# Side-chain swaps in an antibody against V-type ATP synthase subunit F

The target was V-type ATP synthase subunit F from Bacillota: MYKIGVIGDRESVLGFKAIGLDVFPCSRSEDAEKVLHRLAKEGYAIIYITEVLASEMIEDIDRYKEEMIPAVITIPGKEGSTGEGMRSVSKAVERAVGADILFGGENR

The starting antibody Fv, with heavy (HC) and light (LC) chains each numbered sequentially, was: VH: EVQLVQSGGGLVKPGGSLRLSCAASGITLSDNAMSWVRQAPGKGLEWVSVIYADGSTYYADSVKGRFTISRDNSKNTLYLQMNSLRAEDTAVYYCARTVFDKITNSPLDYWGQGTLVTVSS VL: DIQMTQSPSSLSASVGDRVTITCRASQSIYMGLNWYQQKPGKAPKLLIYAAEYLQSGVPSRFSGSGSETEFTLTISSLHPDDFATYYCQQDDFNDRLTFGQGTKVEIK

Backbone model:
């Protein structure tokens, strides 16, 4: 099974817990950088980071741009749309964990 | 139940080599971070090395270049290869799991029983 | 490296005493401080993780508090089984774990 993490401010990321993602609330980019690198070492396949934090840690994210795992993906924060952020993450989860999510949605 | 069973210690002369083993059951080493921690006689705990689930390794400055942490996933066994041993390396060596908690932290929650390494002429 | 300084280095106490041990970090750390108990000839045992959470099976007389640079371990009422050496350890996700030098709690 793929491990999938979400890094961001508490308000932006708390809702992803409900769909089974590992949630890592961070308010400072200094903490988010540490969490990012540790999640990569712990074998996370996908790591989502909210845009505000990601904008403050571009160099750290760029370490992974050429890696197949982890895939580091920037998502919109709570200030925008919770539904849009969750939908984007849900699509990526369906790709990463394969057909079970897709088949549950399509294979009815 | 998690168990970490250590072996491979002993007496060795300065400049010699030893390989320590830590056989794990109840956890899968490829999914966990694992550390070596040592304790010289009468002294405190000193972290030595870590291997993460992705296979990346890090070392304390006092052992870098001389010690190598590794694992054999098929045997679920952690190793510490110790080369160019010095008297200062005399210690009880522990293997330990570095827990990764979904929320915040990484304590060392399971420890092996310890293996004595003595480096003496 | 983040240096961890414990105080006191040793103390003498009687059964029933309240004991407090302090650990100071050379830099602010992100909730990664842990406490261990070690008895002679035995491996260390985890007591407290993430500064304040009690490990399963640890008596409730142990508690931890603190954040950033200053952390405490408290034994509310010392038991005969509590005479041991206590270590703090940082886990700030920086790939270099460090321990405090230890605090020996001895019978008065």
């Amino acid at each position: 099974m793929y491990k999938i993490g979400v890094i961001g401010d508490r308000e932006s990321v708390l809702g992803f817990k409900a769909i089974g993602l590992d949630v890592f609330p961070c308010s400072r980019s200094e903490d988010a950088e540490k969490v990012l690198h540790r999640l990569a070492k712990e074998g996370y396949a996908i790591i989502y980071i909210t845009e505000v934090l990601a904008s403050e840690m571009i160099e750290d994210i760029d370490r992974y741009k050429e890696e197949m795992i982890p895939a580091v993906i920037t998502i919109p924060g709570k200030e925008g749309s919770t539904g849009e952020g969750m939908r984007s993450v849900s699509k990526a989860v369906e790709r990463a964990v394969g057909a079970d999510i897709l088949f549950g949605g399509e294979n009815r | 139940e998690v168990q970490l069973v250590q072996s491979g210690g002993g007496l060795v002369k300065p400049g010699g080599s030893l390989r320590l083993s830590c056989a794990a059951s109840g956890i899968t080493l490829s999914d966990n971070a694992m550390s070596w921690v040592r304790q010289a006689p009468g002294k405190g705990l000193e972290w030595v090395s870590v291997i993460y689930a992705d296979g990346s390794t890090y070392y304390a400055d006092s052992v870098k270049g001389r010690f190598t942490i590794s694992r054999d996933n098929s045997k679920n066994t952690l190793y510490l290869q110790m080369n160019s041993l010095r008297a200062e390396d005399t210690a009880v060596y522990y293997c330990a799991r570095t827990v990764f908690d979904k929320i915040t932290n990484s304590p060392l929650d399971y420890w092996g029983q310890g293996t004595l390494v003595t480096v003496s002429s | 490296d983040i240096q961890m300084t414990q105080s006191p280095s040793s103390l003498s106490a009687s059964v029933g005493d309240r004991v407090t041990i302090t650990c100071r970090a050379s830099q602010s750390i992100y909730m990664g401080l842990n406490w261990y108990q070690q008895k002679p000839g035995k491996a260390p045992k985890l007591l407290i993780y993430a500064a304040e959470y009690l490990q399963s099976g640890v008596p409730s007389r142990f508690s931890g508090s603190g954040s950033e640079t200053e952390f405490t371990l408290t034994i509310s009422s010392l038991h005969p089984d509590d005479f041991a050496t206590y270590y703090c350890q940082q886990d700030d996700f920086n790939d270099r774990l460090t321990f405090g030098q230890g605090t020996k709690v001895e019978i008065k």

Every structure and every change in binding described here was predicted by computation, and none was measured.

## Round 1: HC A53E + HC F100N

HC A53 made a backbone-to-backbone hydrogen bond with target K41 and rested against E42, while HC F100 packed against target F24, R38, L39, E42 and Y44. With glutamate and asparagine in their places, predicted affinity decreased.

No reliable pose emerged, so any explanation was an inference. The glutamate may have repelled target E42, or the small, polar asparagine may have left the ring's space unfilled.

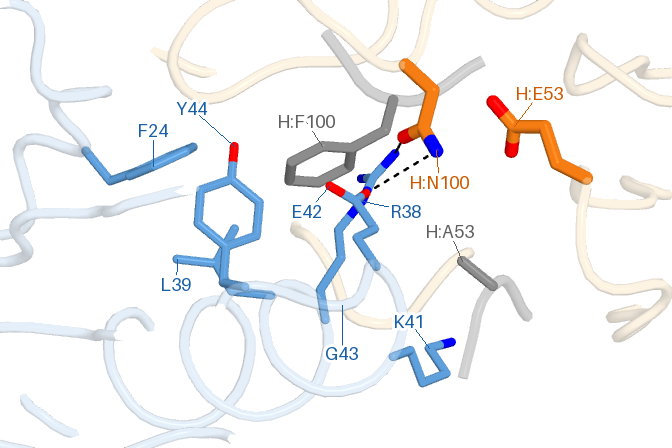
HC A53E + HC F100N near target F24, R38, K41 and E42, with old side chains gray, new ones orange and target residues blue. Dashes in these pictures mark polar contacts in a single prediction; the text counts only contacts that most of the models share.

## Round 2: HC A33V + HC V99I

Both swaps enlarged a nonpolar residue at the fringe, where HC A33 grazed target E42 and HC V99 grazed target R38. Predicted affinity decreased relative to the starting sequence, still the working design. The variant could not be placed with confidence, leaving crowding as only a guess.

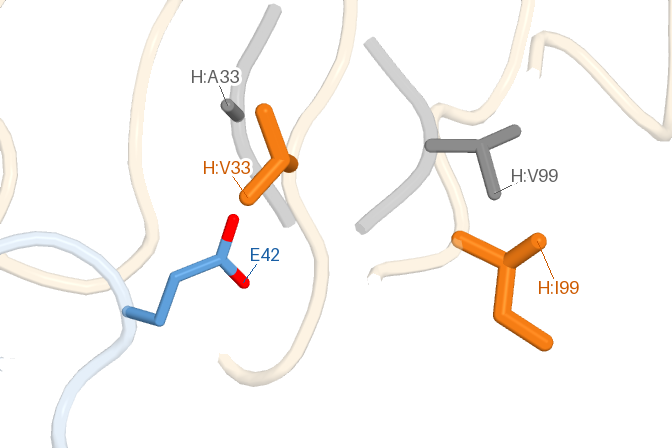
HC A33V + HC V99I, shown with target E42.

## Round 3: HC A33R + LC D91S

Here arginine replaced the alanine that brushed target E42, and serine replaced the aspartate that formed a salt bridge with target R38. The result was a decrease in predicted affinity.

The geometry was uncertain. Neutral serine could not have kept the salt bridge, and arginine may have been too large for an alanine's place, even with an acid nearby.

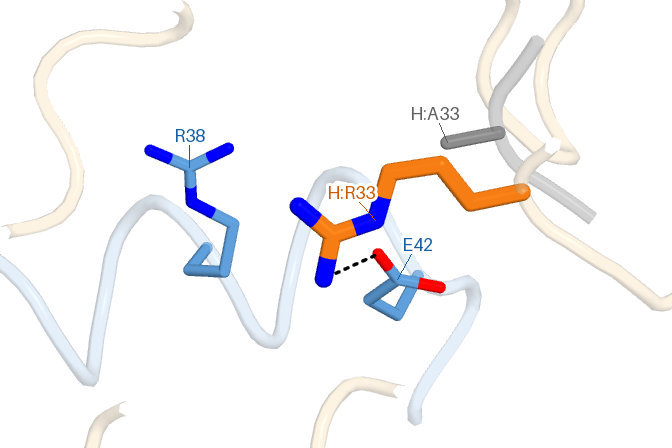
HC A33R beside target R38 and E42.

## Round 4: HC Y52W + HC D54G

HC Y52 lay against target R38 and K41, and HC D54 met K41 through both packing and a backbone hydrogen bond. Swapping in tryptophan and glycine decreased predicted affinity.

There was no dependable structure to inspect. The larger ring might have fitted poorly, or glycine might have loosened the loop that presented the backbone to the target.

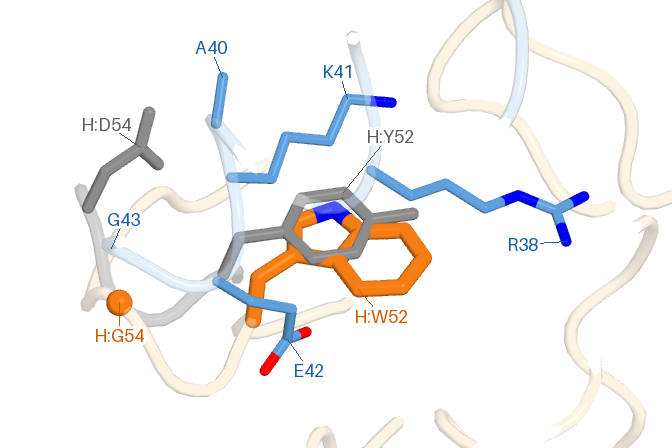
HC Y52W + HC D54G with target R38, K41 and E42.

## Round 5: HC V99E + LC D91Q

This pair moved a negative charge around target R38, adding one at HC V99, a marginal contact, and removing one at LC D91, its salt-bridge partner. Predicted affinity went down. The new contacts remained unresolved, but the result suggested that an acid elsewhere near the arginine was no automatic substitute.

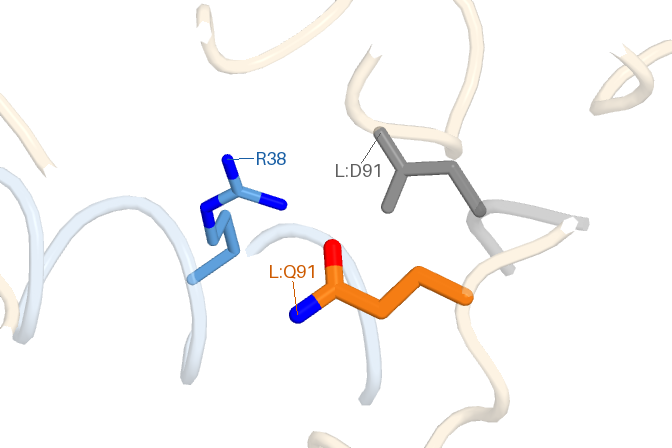
LC D91Q beside target R38, with the variant laid onto the working design's pose.

## Round 6: HC S56Q + HC F100W

HC S56, which only skimmed target K41, became glutamine. HC F100, seated among target F24, R38, L39, E42 and Y44, became tryptophan. Together they decreased predicted affinity.

No trustworthy pose was found. Tryptophan preserved aromatic character but may have outgrown the site, although the glutamine could also have been responsible.

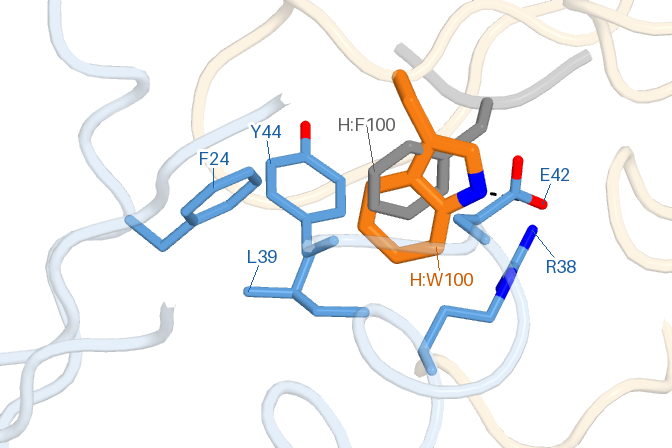
HC F100W among target F24, R38, L39, E42 and Y44.

## Round 7: HC A33G + HC F100E

Glycine removed the methyl group of HC A33 near target E42, and glutamate replaced the HC F100 ring that lay against E42 and the patch around target F24 and L39. A decrease in predicted affinity followed.

The binding arrangement was unclear. Although target R38 offered a positive charge, burying an acid beside nonpolar groups and E42 plausibly cost more than it returned.

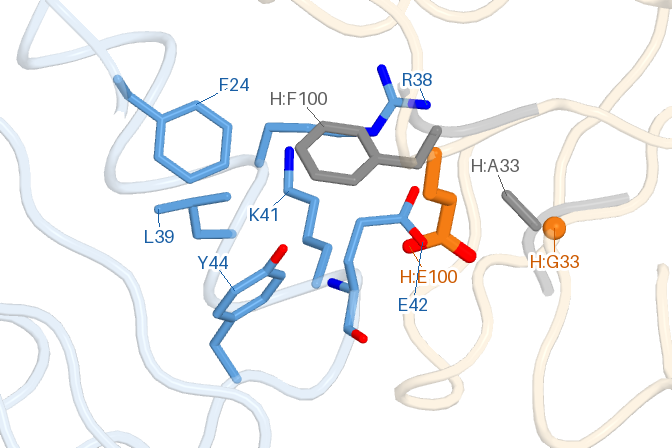
HC A33G + HC F100E near target F24, R38 and E42, with the variant laid onto the working design's pose.

## Round 8: HC Y52L + HC F100L

Two aromatic residues became leucine: HC Y52, against target R38 and K41, and HC F100, against R38 and the F24 patch. Predicted affinity fell.

With no firm pose, the tentative reading was that hydrophobicity alone was insufficient. A flat ring can lie along an arginine in a way that branched leucine cannot.

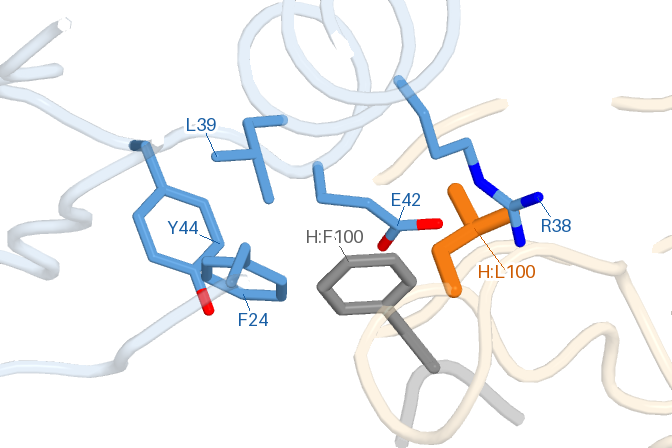
HC F100L near target F24, R38 and L39, with the variant overlaid on the working design's pose.

## Round 9: HC F100Q

A single swap put glutamine where phenylalanine had touched target F24, R38, L39, E42 and Y44. On its own, it decreased predicted affinity.

The pose was again uncertain, but this time the loss belonged to one position. A flexible, polar amide probably could not reproduce the ring's broad packing surface.

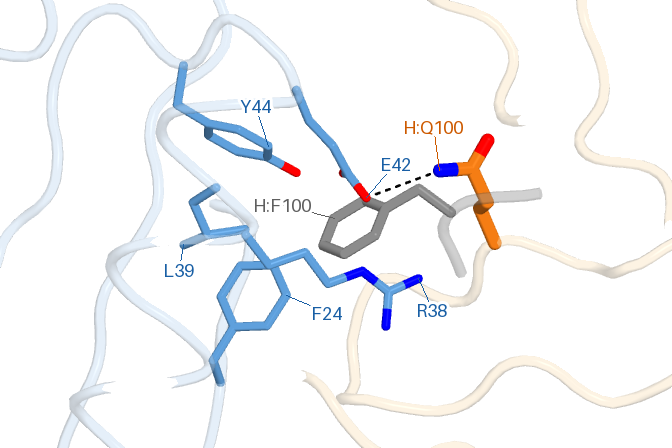
HC F100Q with target F24, R38, L39, E42 and Y44.

## Round 10: LC D91E + LC F93E

LC D91 paired with target R38, and LC F93 leaned on target K34, V35 and R38. When both became glutamate, predicted affinity decreased.

The new contacts could not be assigned. Extra negative charge might seem suited to this basic helix, but a longer acid could have misaligned the salt bridge, and losing the ring could have uncovered target V35.

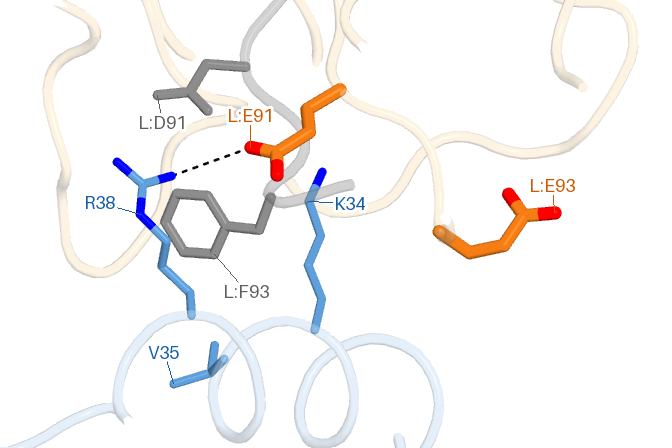
LC D91E + LC F93E beside target K34, V35 and R38.

## Round 11: HC A53V + LC M31F

Valine replaced HC A53, which hydrogen-bonded to the backbone of target K41 and touched E42. Phenylalanine replaced LC M31, which had no consistent contact. Predicted affinity increased greatly, and this variant became the working design.

HC V53 kept the alanine's contacts, while LC F31 reached target V35. Added nonpolar packing on the helix was a likely contributor, and valine may have steadied its loop, but neither swap was tried alone.

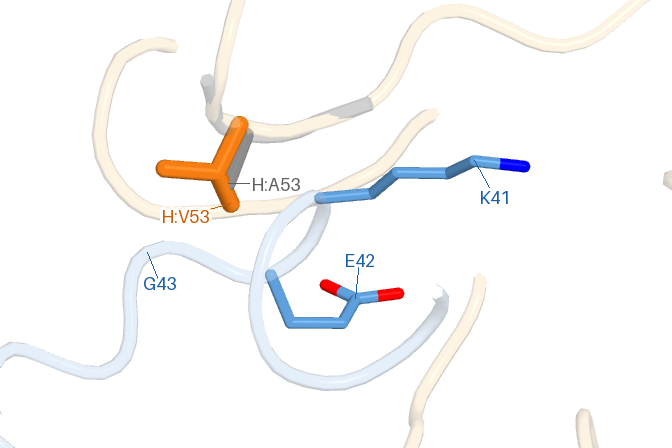
HC A53V next to target K41, E42 and G43.

## Round 12: HC V53A + HC D101N

HC V53, bonded to the backbone of target K41 and packed against E42, returned to alanine. HC D101, in faint contact with target F24, became asparagine. Predicted affinity decreased sharply.

HC A53 still touched target E42 but lost the hydrogen bond, and HC N101 made no lasting contact. Alanine had supported that bond in the starting design, so the reversal was not a sufficient explanation. Removing the aspartate's charge may also have altered its loop.

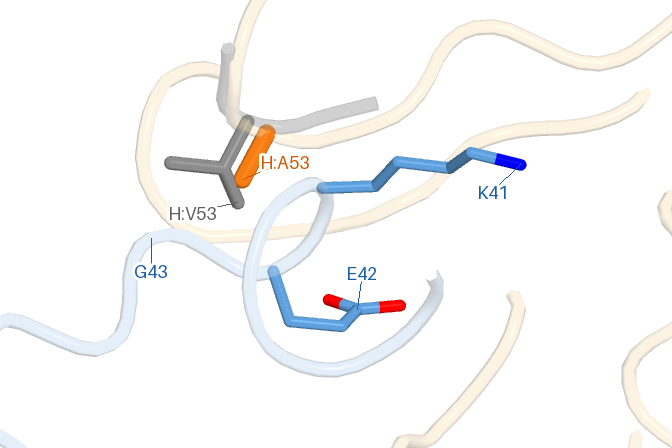
HC V53A next to target K41, E42 and G43.

## Round 13: HC F100V + LC F93E

In the working design from round 11, HC F100 contacted target F24, R38, L39 and E42, and LC F93 contacted target K34 and R38. Replacing them with valine and glutamate brought a large decrease in predicted affinity.

No convincing pose remained. Both rings had flanked target R38, and removing them together probably stripped away much of the packing around it.

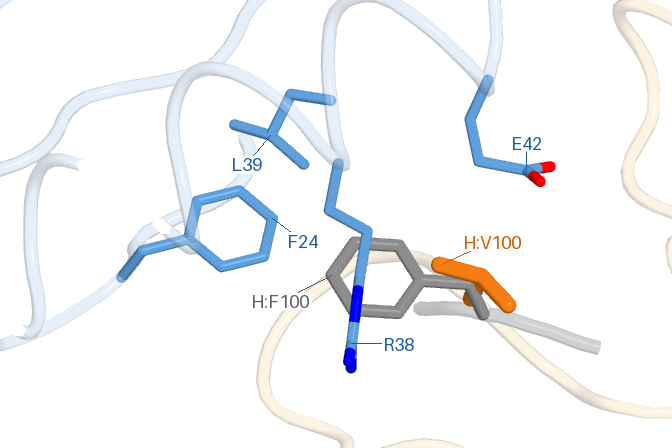
HC F100V among target F24, R38, L39 and E42.

## Round 14: HC S56R + HC T98E

Charges were introduced at two glancing contacts, HC S56 by target K41 and HC T98 by target R38. Predicted affinity dropped steeply.

The structure was too uncertain to show why. Arginine may have repelled target K41, or glutamate may have been poorly accommodated at the base of the third HC binding loop.

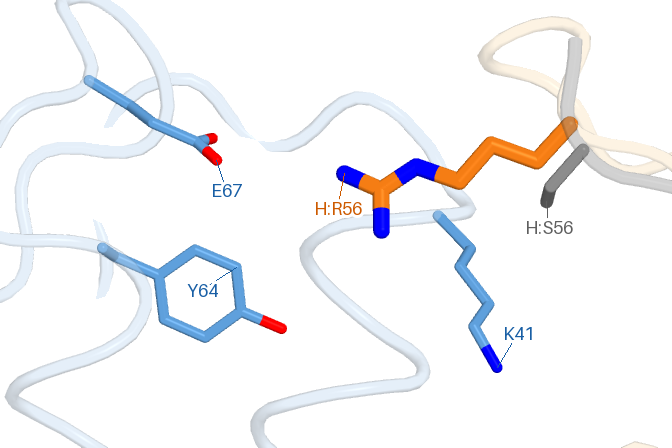
HC S56R with target K41, Y64 and E67.

## Round 15: LC Y30S

LC Y30 hydrogen-bonded to the backbone of target P25 and packed against target D31. With the much smaller serine there, predicted affinity increased, and the swap joined the working design.

LC S30 gave up the bond to target P25 and formed one with target D31. A short hydroxyl side chain may have suited that acid better than an aromatic ring pressed against it.

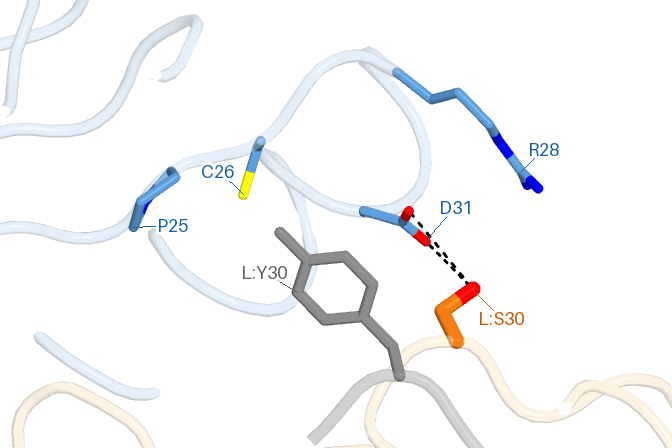
LC Y30S near target P25, C26, R28 and D31.

## Round 16: HC T98L + HC V99R

HC T98 and HC V99, each only brushing target R38, became leucine and arginine. An increase in predicted affinity resulted, and both swaps were carried forward.

The new residues still only grazed target R38, so the contacts did not explain the gain. An effect on loop shape was possible, with no way to divide the credit.

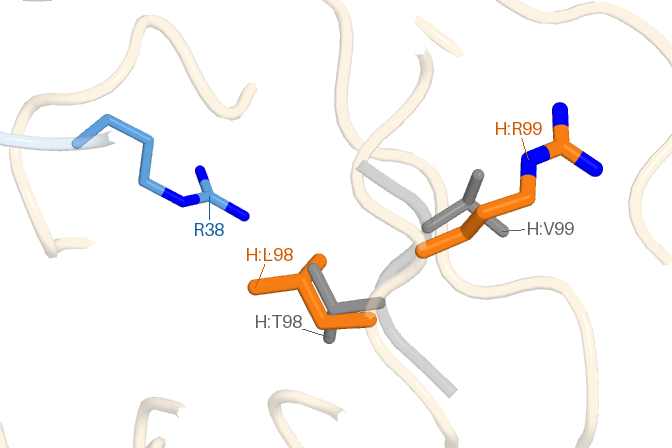
HC T98L + HC V99R beside target R38.

## Round 17: HC T104P + LC D92M

Proline replaced HC T104, which lightly touched target F24 and V35, and methionine replaced LC D92, the salt-bridge partner of target K34. Predicted affinity decreased greatly.

The antibody adopted a different pose, with HC P104 just reaching target D31 and LC M92 making no persistent contact. The lost charge pair, a loop constrained by proline, or both could have caused the shift.

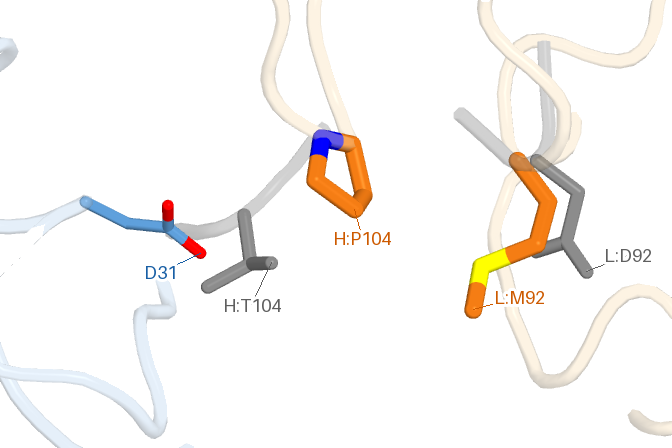
HC T104P + LC D92M with target D31, the old binder laid onto the new pose.

## The resulting design and what the predictions favored

The best design overall came from round 16 and carried HC A53V + HC T98L + HC V99R + LC Y30S + LC M31F. Its predicted affinity was far above that of the start, and its interface was modelled with confidence.

Its sequence was: VH: EVQLVQSGGGLVKPGGSLRLSCAASGITLSDNAMSWVRQAPGKGLEWVSVIYVDGSTYYADSVKGRFTISRDNSKNTLYLQMNSLRAEDTAVYYCARLRFDKITNSPLDYWGQGTLVTVSS VL: DIQMTQSPSSLSASVGDRVTITCRASQSISFGLNWYQQKPGKAPKLLIYAAEYLQSGVPSRFSGSGSETEFTLTISSLHPDDFATYYCQQDDFNDRLTFGQGTKVEIK

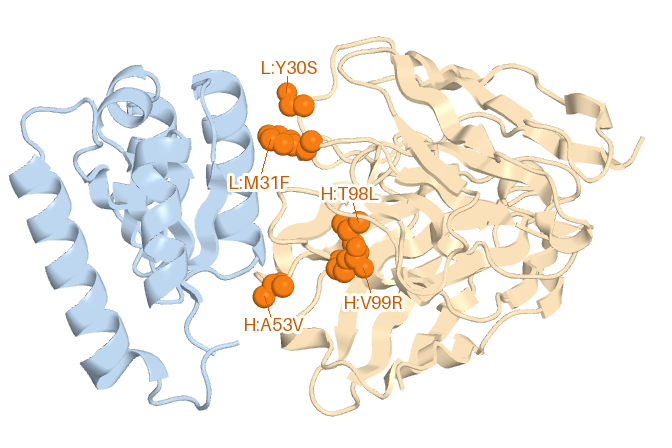
The whole final complex, with the target pale blue, the binder pale orange and side chains that differ from the start as orange spheres.

The predictions favored a binder that met the target's basic helix with both acids and rings. LC D91, D92 and D95 formed salt bridges with target R38, K34 and K41, respectively. HC Y52, HC Y58, LC F31 and LC F93 packed along that helix, and HC F100 covered target F24, R38, L39, E42 and Y44. Among the rings, the evidence was clearest for HC F100: every variant that replaced it lost predicted affinity, including a single swap.

Hydrogen bonds completed the interface. HC V53 and D54 held the backbone of target K41, HC S106 engaged target R38, and a small hydroxyl residue at LC 30 was preferred to tyrosine beside target D31. Leucine and arginine were favored as a pair at HC 98 and 99, for reasons the contacts left open.

The changes to avoid, judging mostly from paired swaps, were replacing the rings around target R38, altering the aspartates at LC 91 and 92, and adding a charge merely because an opposite one lay nearby. The predictions favored keeping that aromatic and acidic core intact while adjusting the fit at its edges.